Designing a minibinder against bacterial ureidoglycolate hydrolase

The site on bacterial ureidoglycolate hydrolase posed a mixed chemical problem. It was built mostly of loops, with exposed backbone groups that needed hydrogen-bond partners and with nonpolar and aromatic side chains lying among charged ones. A binder had to cover the greasy parts without stranding polar groups away from water.

Target sequence: MQKFVLRCEPLTEENFSPFGYIVRDFAYVAPKLVIGEVVRNRMRVRRVKEVEWVSAHYDGEQIIFPCEPVPTIFVVAPPSERPSLKNFRAFLSEGEIGICLALGVWHTPPIPVDREHALYENAQGSQWHDHTFEFHLPSELNAILCVEYLRTENLSD

Starting binder, 65 residues: MSKSKIKIRYDSLGTEPFDVTVDGMKFRIEPDDDGVTATIDDEDAELTKMQLLKLMLAIKKELDK

Predicted starting complex, target first:
Amino acid sequence: MQKFVLRCEPLTEENFSPFGYIVRDFAYVAPKLVIGEVVRNRMRVRRVKEVEWVSAHYDGEQIIFPCEPVPTIFVVAPPSERPSLKNFRAFLSEGEIGICLALGVWHTPPIPVDREHALYENAQGSQWHDHTFEFHLPSELNAILCVEYLRTENLSD
Amino acid sequence: MSKSKIKIRYDSLGTEPFDVTVDGMKFRIEPDDDGVTATIDDEDAELTKMQLLKLMLAIKKELDK
Repeated sequence: MQKFVLRCEPLTEENFSPFGYIVRDFAYVAPKLVIGEVVRNRMRVRRVKEVEWVSAHYDGEQIIFPCEPVPTIFVVAPPSERPSLKNFRAFLSEGEIGICLALGVWHTPPIPVDREHALYENAQGSQWHDHTFEFHLPSELNAILCVEYLRTENLSD
Repeated sequence: MSKSKIKIRYDSLGTEPFDVTVDGMKFRIEPDDDGVTATIDDEDAELTKMQLLKLMLAIKKELDK
């Protein structure tokens, strides 16, 4: 099984723009484009080094924002009929910002870096059950995504 | 005559109605209270995920002007 290694890039508006936009204040934002209504919940997400599942939503945008400052890796790829390993990118947030995923962007759950679990605010369209596509990398591509934090100073923390 | 409708939430004030065509399917996009409604004169219309993506992106492109 191939381990496809992603090296983190800084989460900036310029770098992230193909996939959506940066969210700086969750209280004043909602997904701007959704089928149906906006729904909100909180996600408890575990830190992982390897990711097997990716998802895409075609009913609307999705906002993911940390409930408390936590360094987070966001893994994304452009919309496509079928995800390609080479198109995945990983972005490191230092913990005070979130993202809005554009329509059809392939993504993983957020990955907290400095703790075993973290809470994230989630806002998405109410029609997600009918318009979410999940893709299992091991069974479909004989592969898994691995995320690396490249600097030794960052790894020692 | 029966129609299929998709209600889409979007913060778009004052937009005028327009049409979008996706793979030969013509949708009429009309403003409502909190977004737009996309209507096609075919009660059995079903979109694939890529057709839905095309429709939503075309609508967003017009609304963002």

All structures described here were computer models of the complex, and every binding outcome was a prediction drawn from them, with nothing measured.

In the starting model, the binder's first strand lay along a target loop, with backbone hydrogen bonds from binder Lys7 to target Gly36 and from binder Arg9 to target Val34. The binder's helix, from Lys49 to Lys60, faced target Leu33, Ile35, Tyr58, Glu81, Leu103, His131 and Phe133. Each step made substitutions in the parent, the best binder up to that point, and was judged against it.

The first step combined K49N and M56K, both in the helix, and predicted binding was greatly reduced. In the parent, Lys49 had rested against target Tyr58 and Phe133, and Met56 against target Leu33, Ile35 and Leu103. The variant could not be placed reliably on the target. A charge among three aliphatic side chains was a plausible cost, as was the shorter reach of asparagine, but the two effects could not be separated.

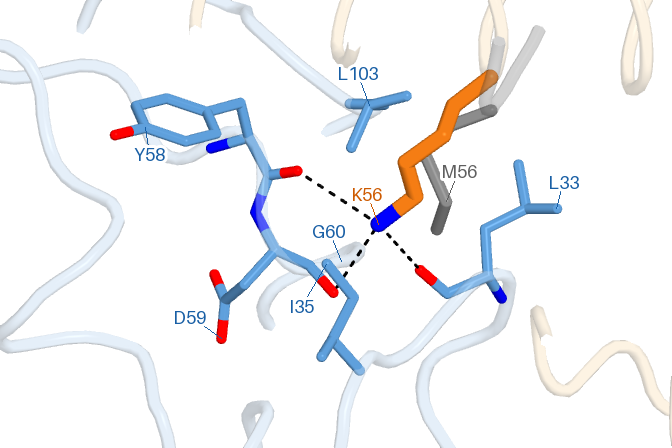
M56K near target Leu33, Ile35 and Leu103, with the old side chain in gray, the new one in orange and target residues in blue. Here and below, any dashes link polar atoms that lie close in one sampled model; the text counts only contacts that most of the models share.

I8Y, in the first strand, scored below the parent. Ile8 had touched target Leu33, and the tyrosine variant yielded no dependable model of the complex. A larger ring with a polar tip may have fitted poorly beside the paired backbones.

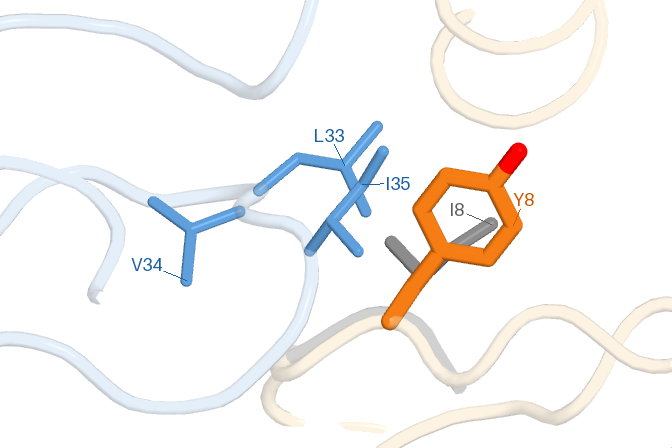
I8Y beside target Leu33, Val34 and Ile35.

The helix substitution M50E was predicted to impair binding. Met50 had lain against target Glu81, so the change would have brought two carboxylates together. Repulsion was a reasonable inference, although the variant's binding geometry was too uncertain to confirm it.

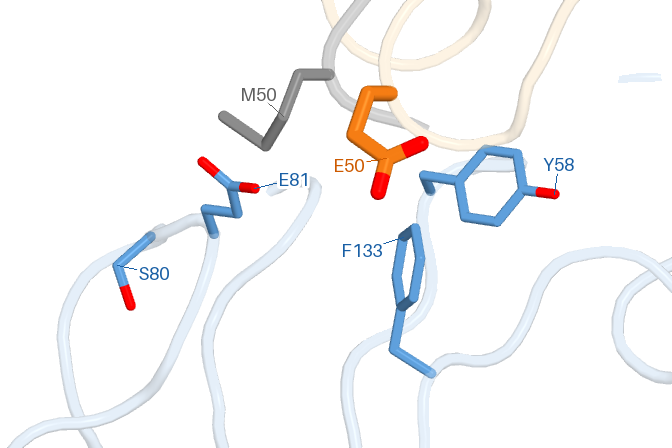
M50E with target Tyr58, Glu81 and Phe133.

With K49I, the design was expected to be a weaker binder. The long, flexible chain of Lys49 had reached target Tyr58 and Phe133, while the isoleucine variant settled into no trustworthy arrangement. Lysine can lay its methylenes on an aromatic ring and keep its charge in water, which a short, branched side chain probably could not imitate.

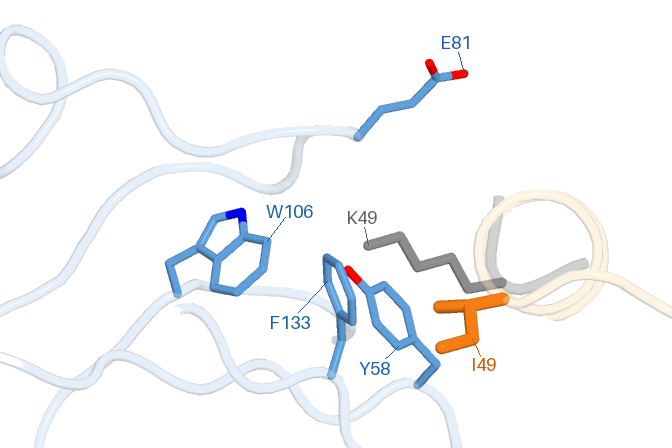
K49I among target Tyr58, Glu81, Trp106 and Phe133.

M56S scored far below the parent. Methionine had spanned target Leu33, Ile35 and Leu103, and with serine the modelling found no convincing complex. Serine is small and polar and would have left that nonpolar patch uncovered. Together with the earlier lysine variant, this suggested that position 56 needed hydrophobic bulk.

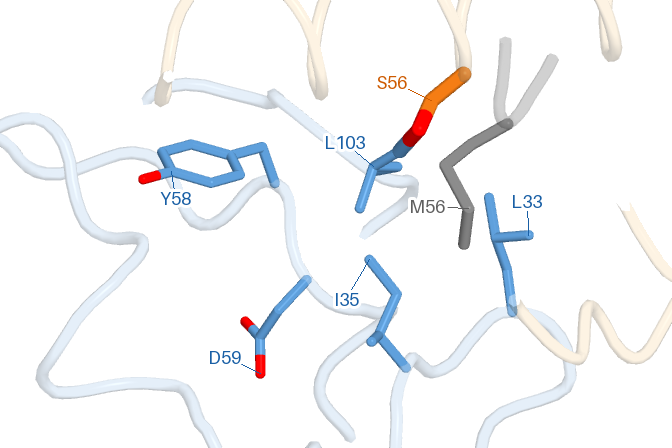
M56S facing target Leu33, Ile35 and Leu103.

R9H, in the first strand, improved predicted binding. Like arginine, histidine formed the backbone hydrogen bond to target Val34 and leaned on target Val34 and Val38. Elsewhere, binder Asp64 gained a salt bridge to target Lys32. The unchanged local contacts did not explain the gain, though a compact, mostly neutral ring may have suited the two valines better than a long cation. This variant became the parent.

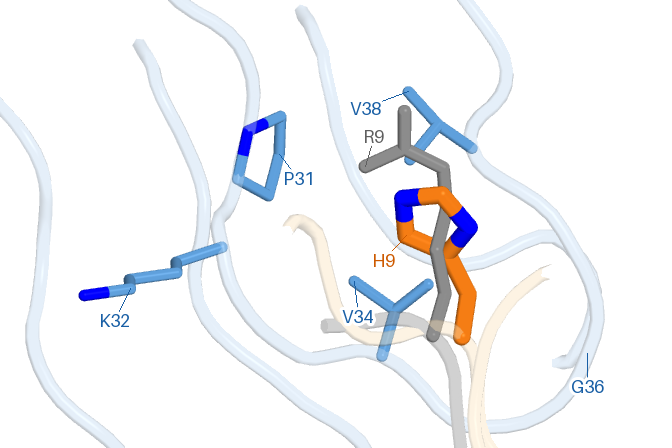
R9H near target Lys32, Val34 and Val38.

At the same position, H9Q was predicted to impair binding. Glutamine kept the backbone bond to target Val34 but gave up histidine's packing on the valines, instead touching target Glu37 and hydrogen bonding to the backbone of target Val38. Target Lys32 also lost its contacts with binder Asp11 and Asp64. The new hydrogen bond apparently did not repay these losses, and His9 stayed.

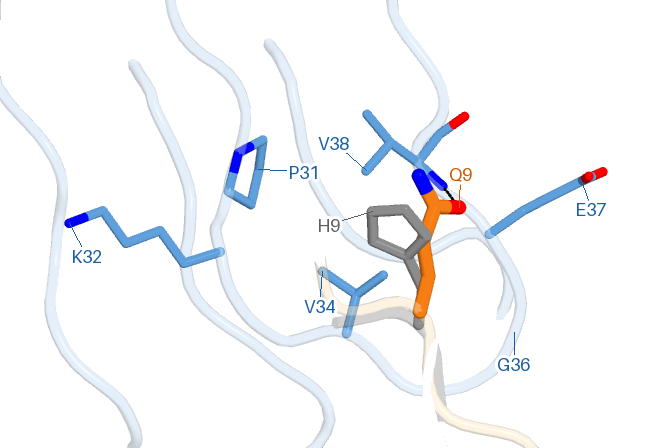
H9Q with target Val34, Glu37 and Val38.

The next step paired I6V in the strand with I59W in the helix, and the result was expected to be a much weaker binder. Ile6 had contacted target Ile35, whereas Ile59 had only grazed target Leu33. No reliable placement emerged for the variant. Valine may have fallen short of its partner, or tryptophan may have crowded the interface or the binder's own core, and neither was tested alone.

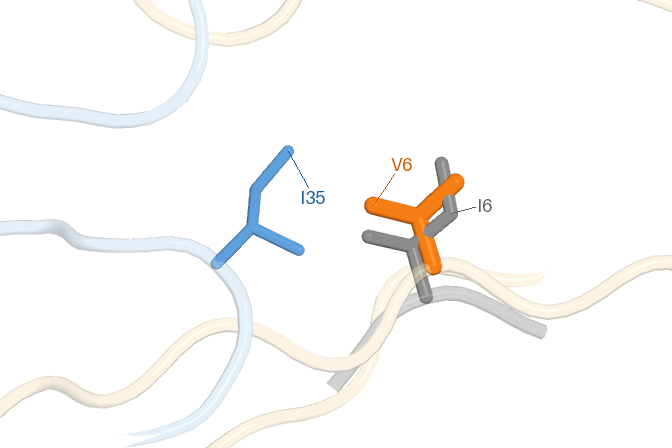
I6V next to target Ile35.

L52V, in the helix, scored above the parent. Leucine had touched target Ile35, Tyr58 and His131, and valine retained only Tyr58. Farther along the helix, however, Leu53 now reached target Gly104 and Lys60 reached target Leu103. The smaller side chain may have let the helix settle closer to that loop. The predicted gain came even though binder Tyr10 and Asp64 lost contact with target Lys32, so the salt bridge appeared dispensable. Val52 joined His9 in the parent.

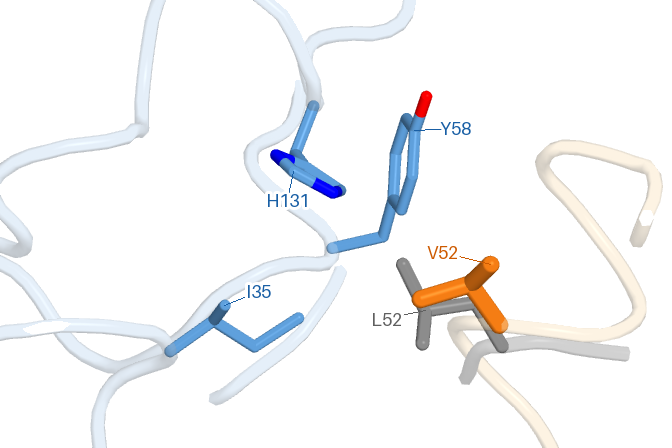
L52V with target Ile35, Tyr58 and His131.

When L53E and K60L were made together in the helix, predicted binding was sharply reduced. Leu53 had contacted target Tyr58, Leu103 and Gly104, but glutamate kept only Tyr58. Leu60 preserved the lysine's contact with target Leu33 and lost the one with Leu103. The near end of the helix also shifted toward target His131 and Phe133. Both substitutions thus withdrew from Leu103, and a carboxylate was probably ill suited to that nonpolar surface, but neither could be blamed alone.

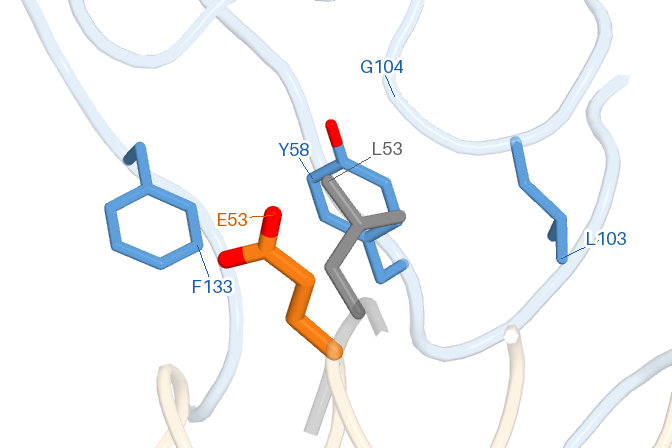
L53E facing target Tyr58, Leu103, Gly104 and Phe133.

K5L left predicted binding essentially unchanged. Neither lysine nor leucine at this strand position made a lasting contact with the target, so the added hydrophobicity had nothing to cover. The parent kept Lys5.

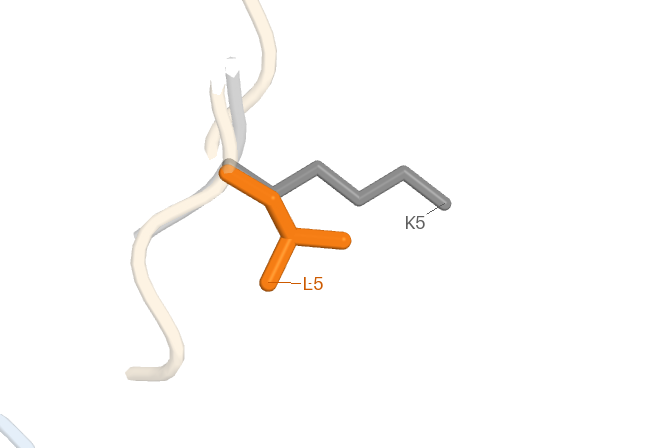
K5L, with no target residue near enough to be drawn.

The helix pair L53P and L57N scored well below the parent, by a wide margin. Proline touched target Tyr58 and Phe133 but lost the leucine's contacts with Leu103 and Gly104. Leu57 had sat against target Leu103, and asparagine only brushed Leu103 and Tyr58. Binder Met56 lost Leu103 as well. Proline lacks the amide hydrogen that a helix uses for bonding, and asparagine is a poor partner for leucine, so either could have loosened this region.

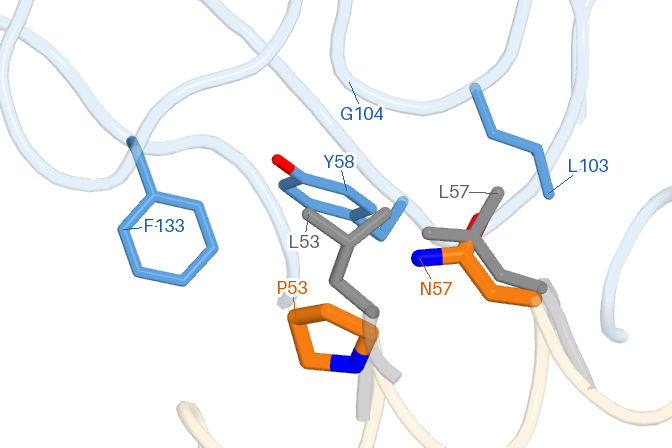
L53P and L57N with target Tyr58, Leu103, Gly104 and Phe133.

L53I was predicted to impair binding severely. Isoleucine held on to target Tyr58 but not to Leu103 or Gly104, and binder Lys60 also came away from Leu103. A new contact between binder Met56 and target Val34 did not compensate. Since leucine and isoleucine are isomers, the result pointed to shape: branching at the beta carbon puts bulk near the helix backbone, and probably left too little at the tip.

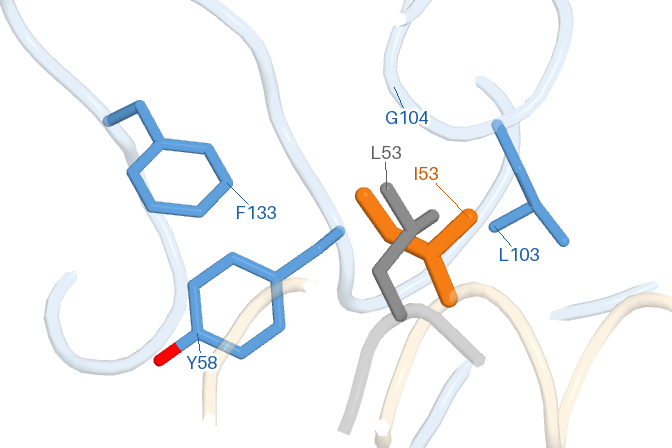
L53I near target Tyr58, Leu103 and Gly104.

With L53F in the helix and D64I in the loop after it, the design was expected to be a stronger binder. Phenylalanine kept the leucine's contacts with target Tyr58, Leu103 and Gly104 and extended to Phe133. Asp64 had no persistent partner in this parent, and isoleucine only skimmed target Lys32 and Leu33. Binder Asp11 lost its contacts with target Lys32, and binder Lys49 its hydrogen bond to the backbone of target Thr132. A ring filling the space by two target aromatics was the likelier source of the gain, but the substitutions were not tested separately. Both were carried forward.

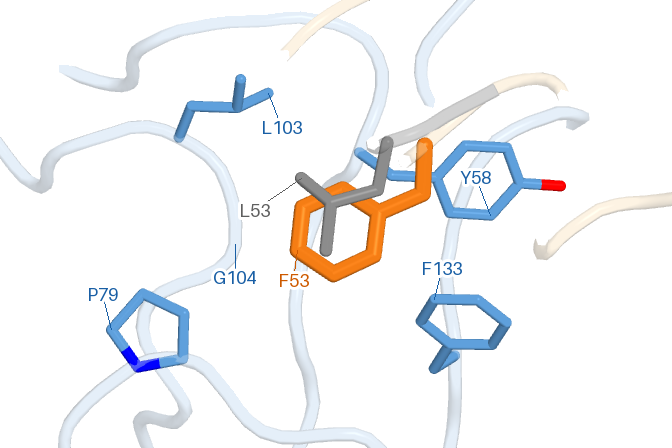
L53F among target Tyr58, Pro79, Leu103, Gly104 and Phe133.

F53T then caused a large reduction in predicted binding. Of the ring's partners, threonine retained only target Tyr58. The helix rearranged, with Lys49 and Val52 leaving Tyr58 and Lys49 regaining its hydrogen bond to target Thr132. Threonine is short and beta-branched, and like glutamate, proline and isoleucine it missed Leu103 and Gly104, which strengthened the inference that position 53 had to reach them.

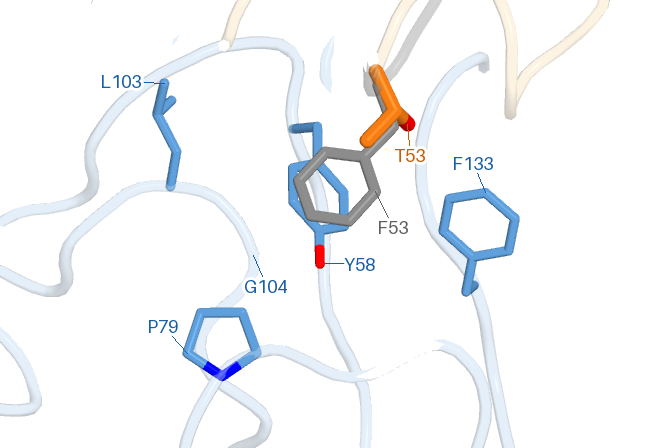
F53T with target Tyr58, Leu103, Gly104 and Phe133.

H9M scored far below the parent. Methionine kept the histidine's backbone bond to target Val34 and its packing on Val34 and Val38, and it added a contact with target Glu37. At a distance, binder Lys60 lost target Leu33 and Leu103, while binder Lys49 bonded to the backbone of target Thr132. The local contacts did not account for so large a drop. Arginine, glutamine and methionine are all flexible, so histidine's rigid ring may have mattered more than hydrophobicity.

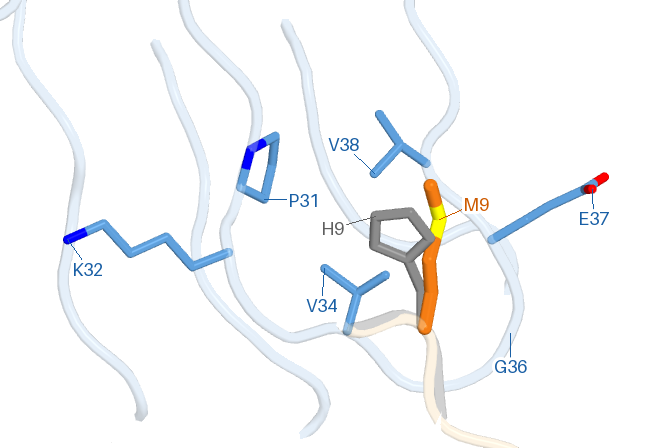
H9M beside target Val34, Glu37 and Val38.

K5L returned in combination with M50T, and predicted binding was about the same as the parent's. Position 5 again stayed clear of the target. Threonine gave up the methionine's contact with target Glu81 and came only lightly against Phe133. That contact therefore seemed unnecessary, and the earlier M50E penalty more likely reflected charge than the loss of methionine. Neither substitution was kept.

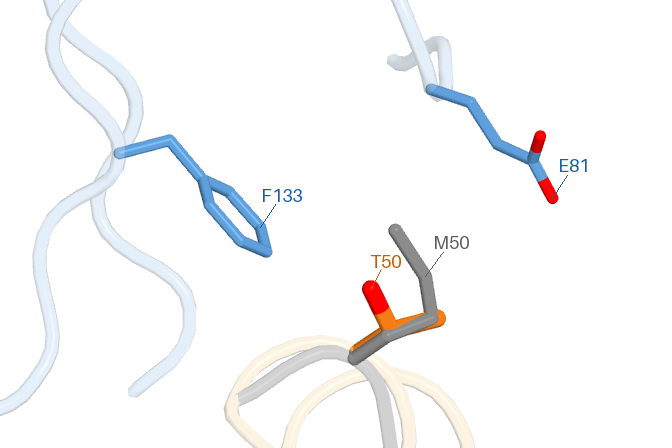
M50T with target Glu81 and Phe133.

The best design carried R9H, L52V, L53F and D64I. It was expected to be a much stronger binder than the starting design, and its interface was modelled with confidence.

Final sequence: MSKSKIKIHYDSLGTEPFDVTVDGMKFRIEPDDDGVTATIDDEDAELTKMQVFKLMLAIKKELIK

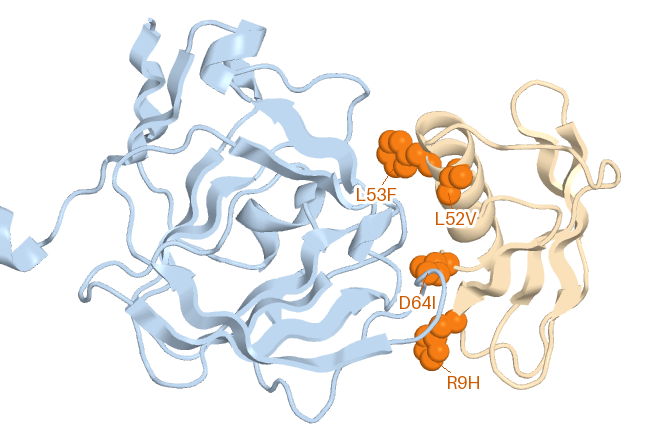
The final complex, with the target in pale blue, the binder in pale orange and the side chains that differ from the start as orange spheres.

The predictions favored a binder that gripped this target with both a strand and a helix. The strand paired through the backbones of binder residues 7 and 9 with target Gly36 and Val34, while binder Ile6, Ile8 and Tyr10 covered target Ile35 and Leu33. Histidine was the best residue tried at position 9, and tyrosine was disfavored at position 8.

On the binder's helix, the models favored a large nonpolar side chain at 53 that reached target Tyr58, Leu103 and Gly104, with phenylalanine also meeting Phe133. They preferred the smaller valine to leucine at 52, methionine to serine at 56, and lysine to isoleucine at 49. Leu57 and Lys60 completed the cover over target Leu103, though neither was varied alone. Positions 5 and 50 tolerated the neutral replacements tried, and hydrogen bonds or salt bridges to target Lys32 and Thr132 appeared expendable. The predictions argued against an acid at 50 near target Glu81, small or charged residues at 56, beta-branched residues at 53, and changes that drew the helix away from target Leu103.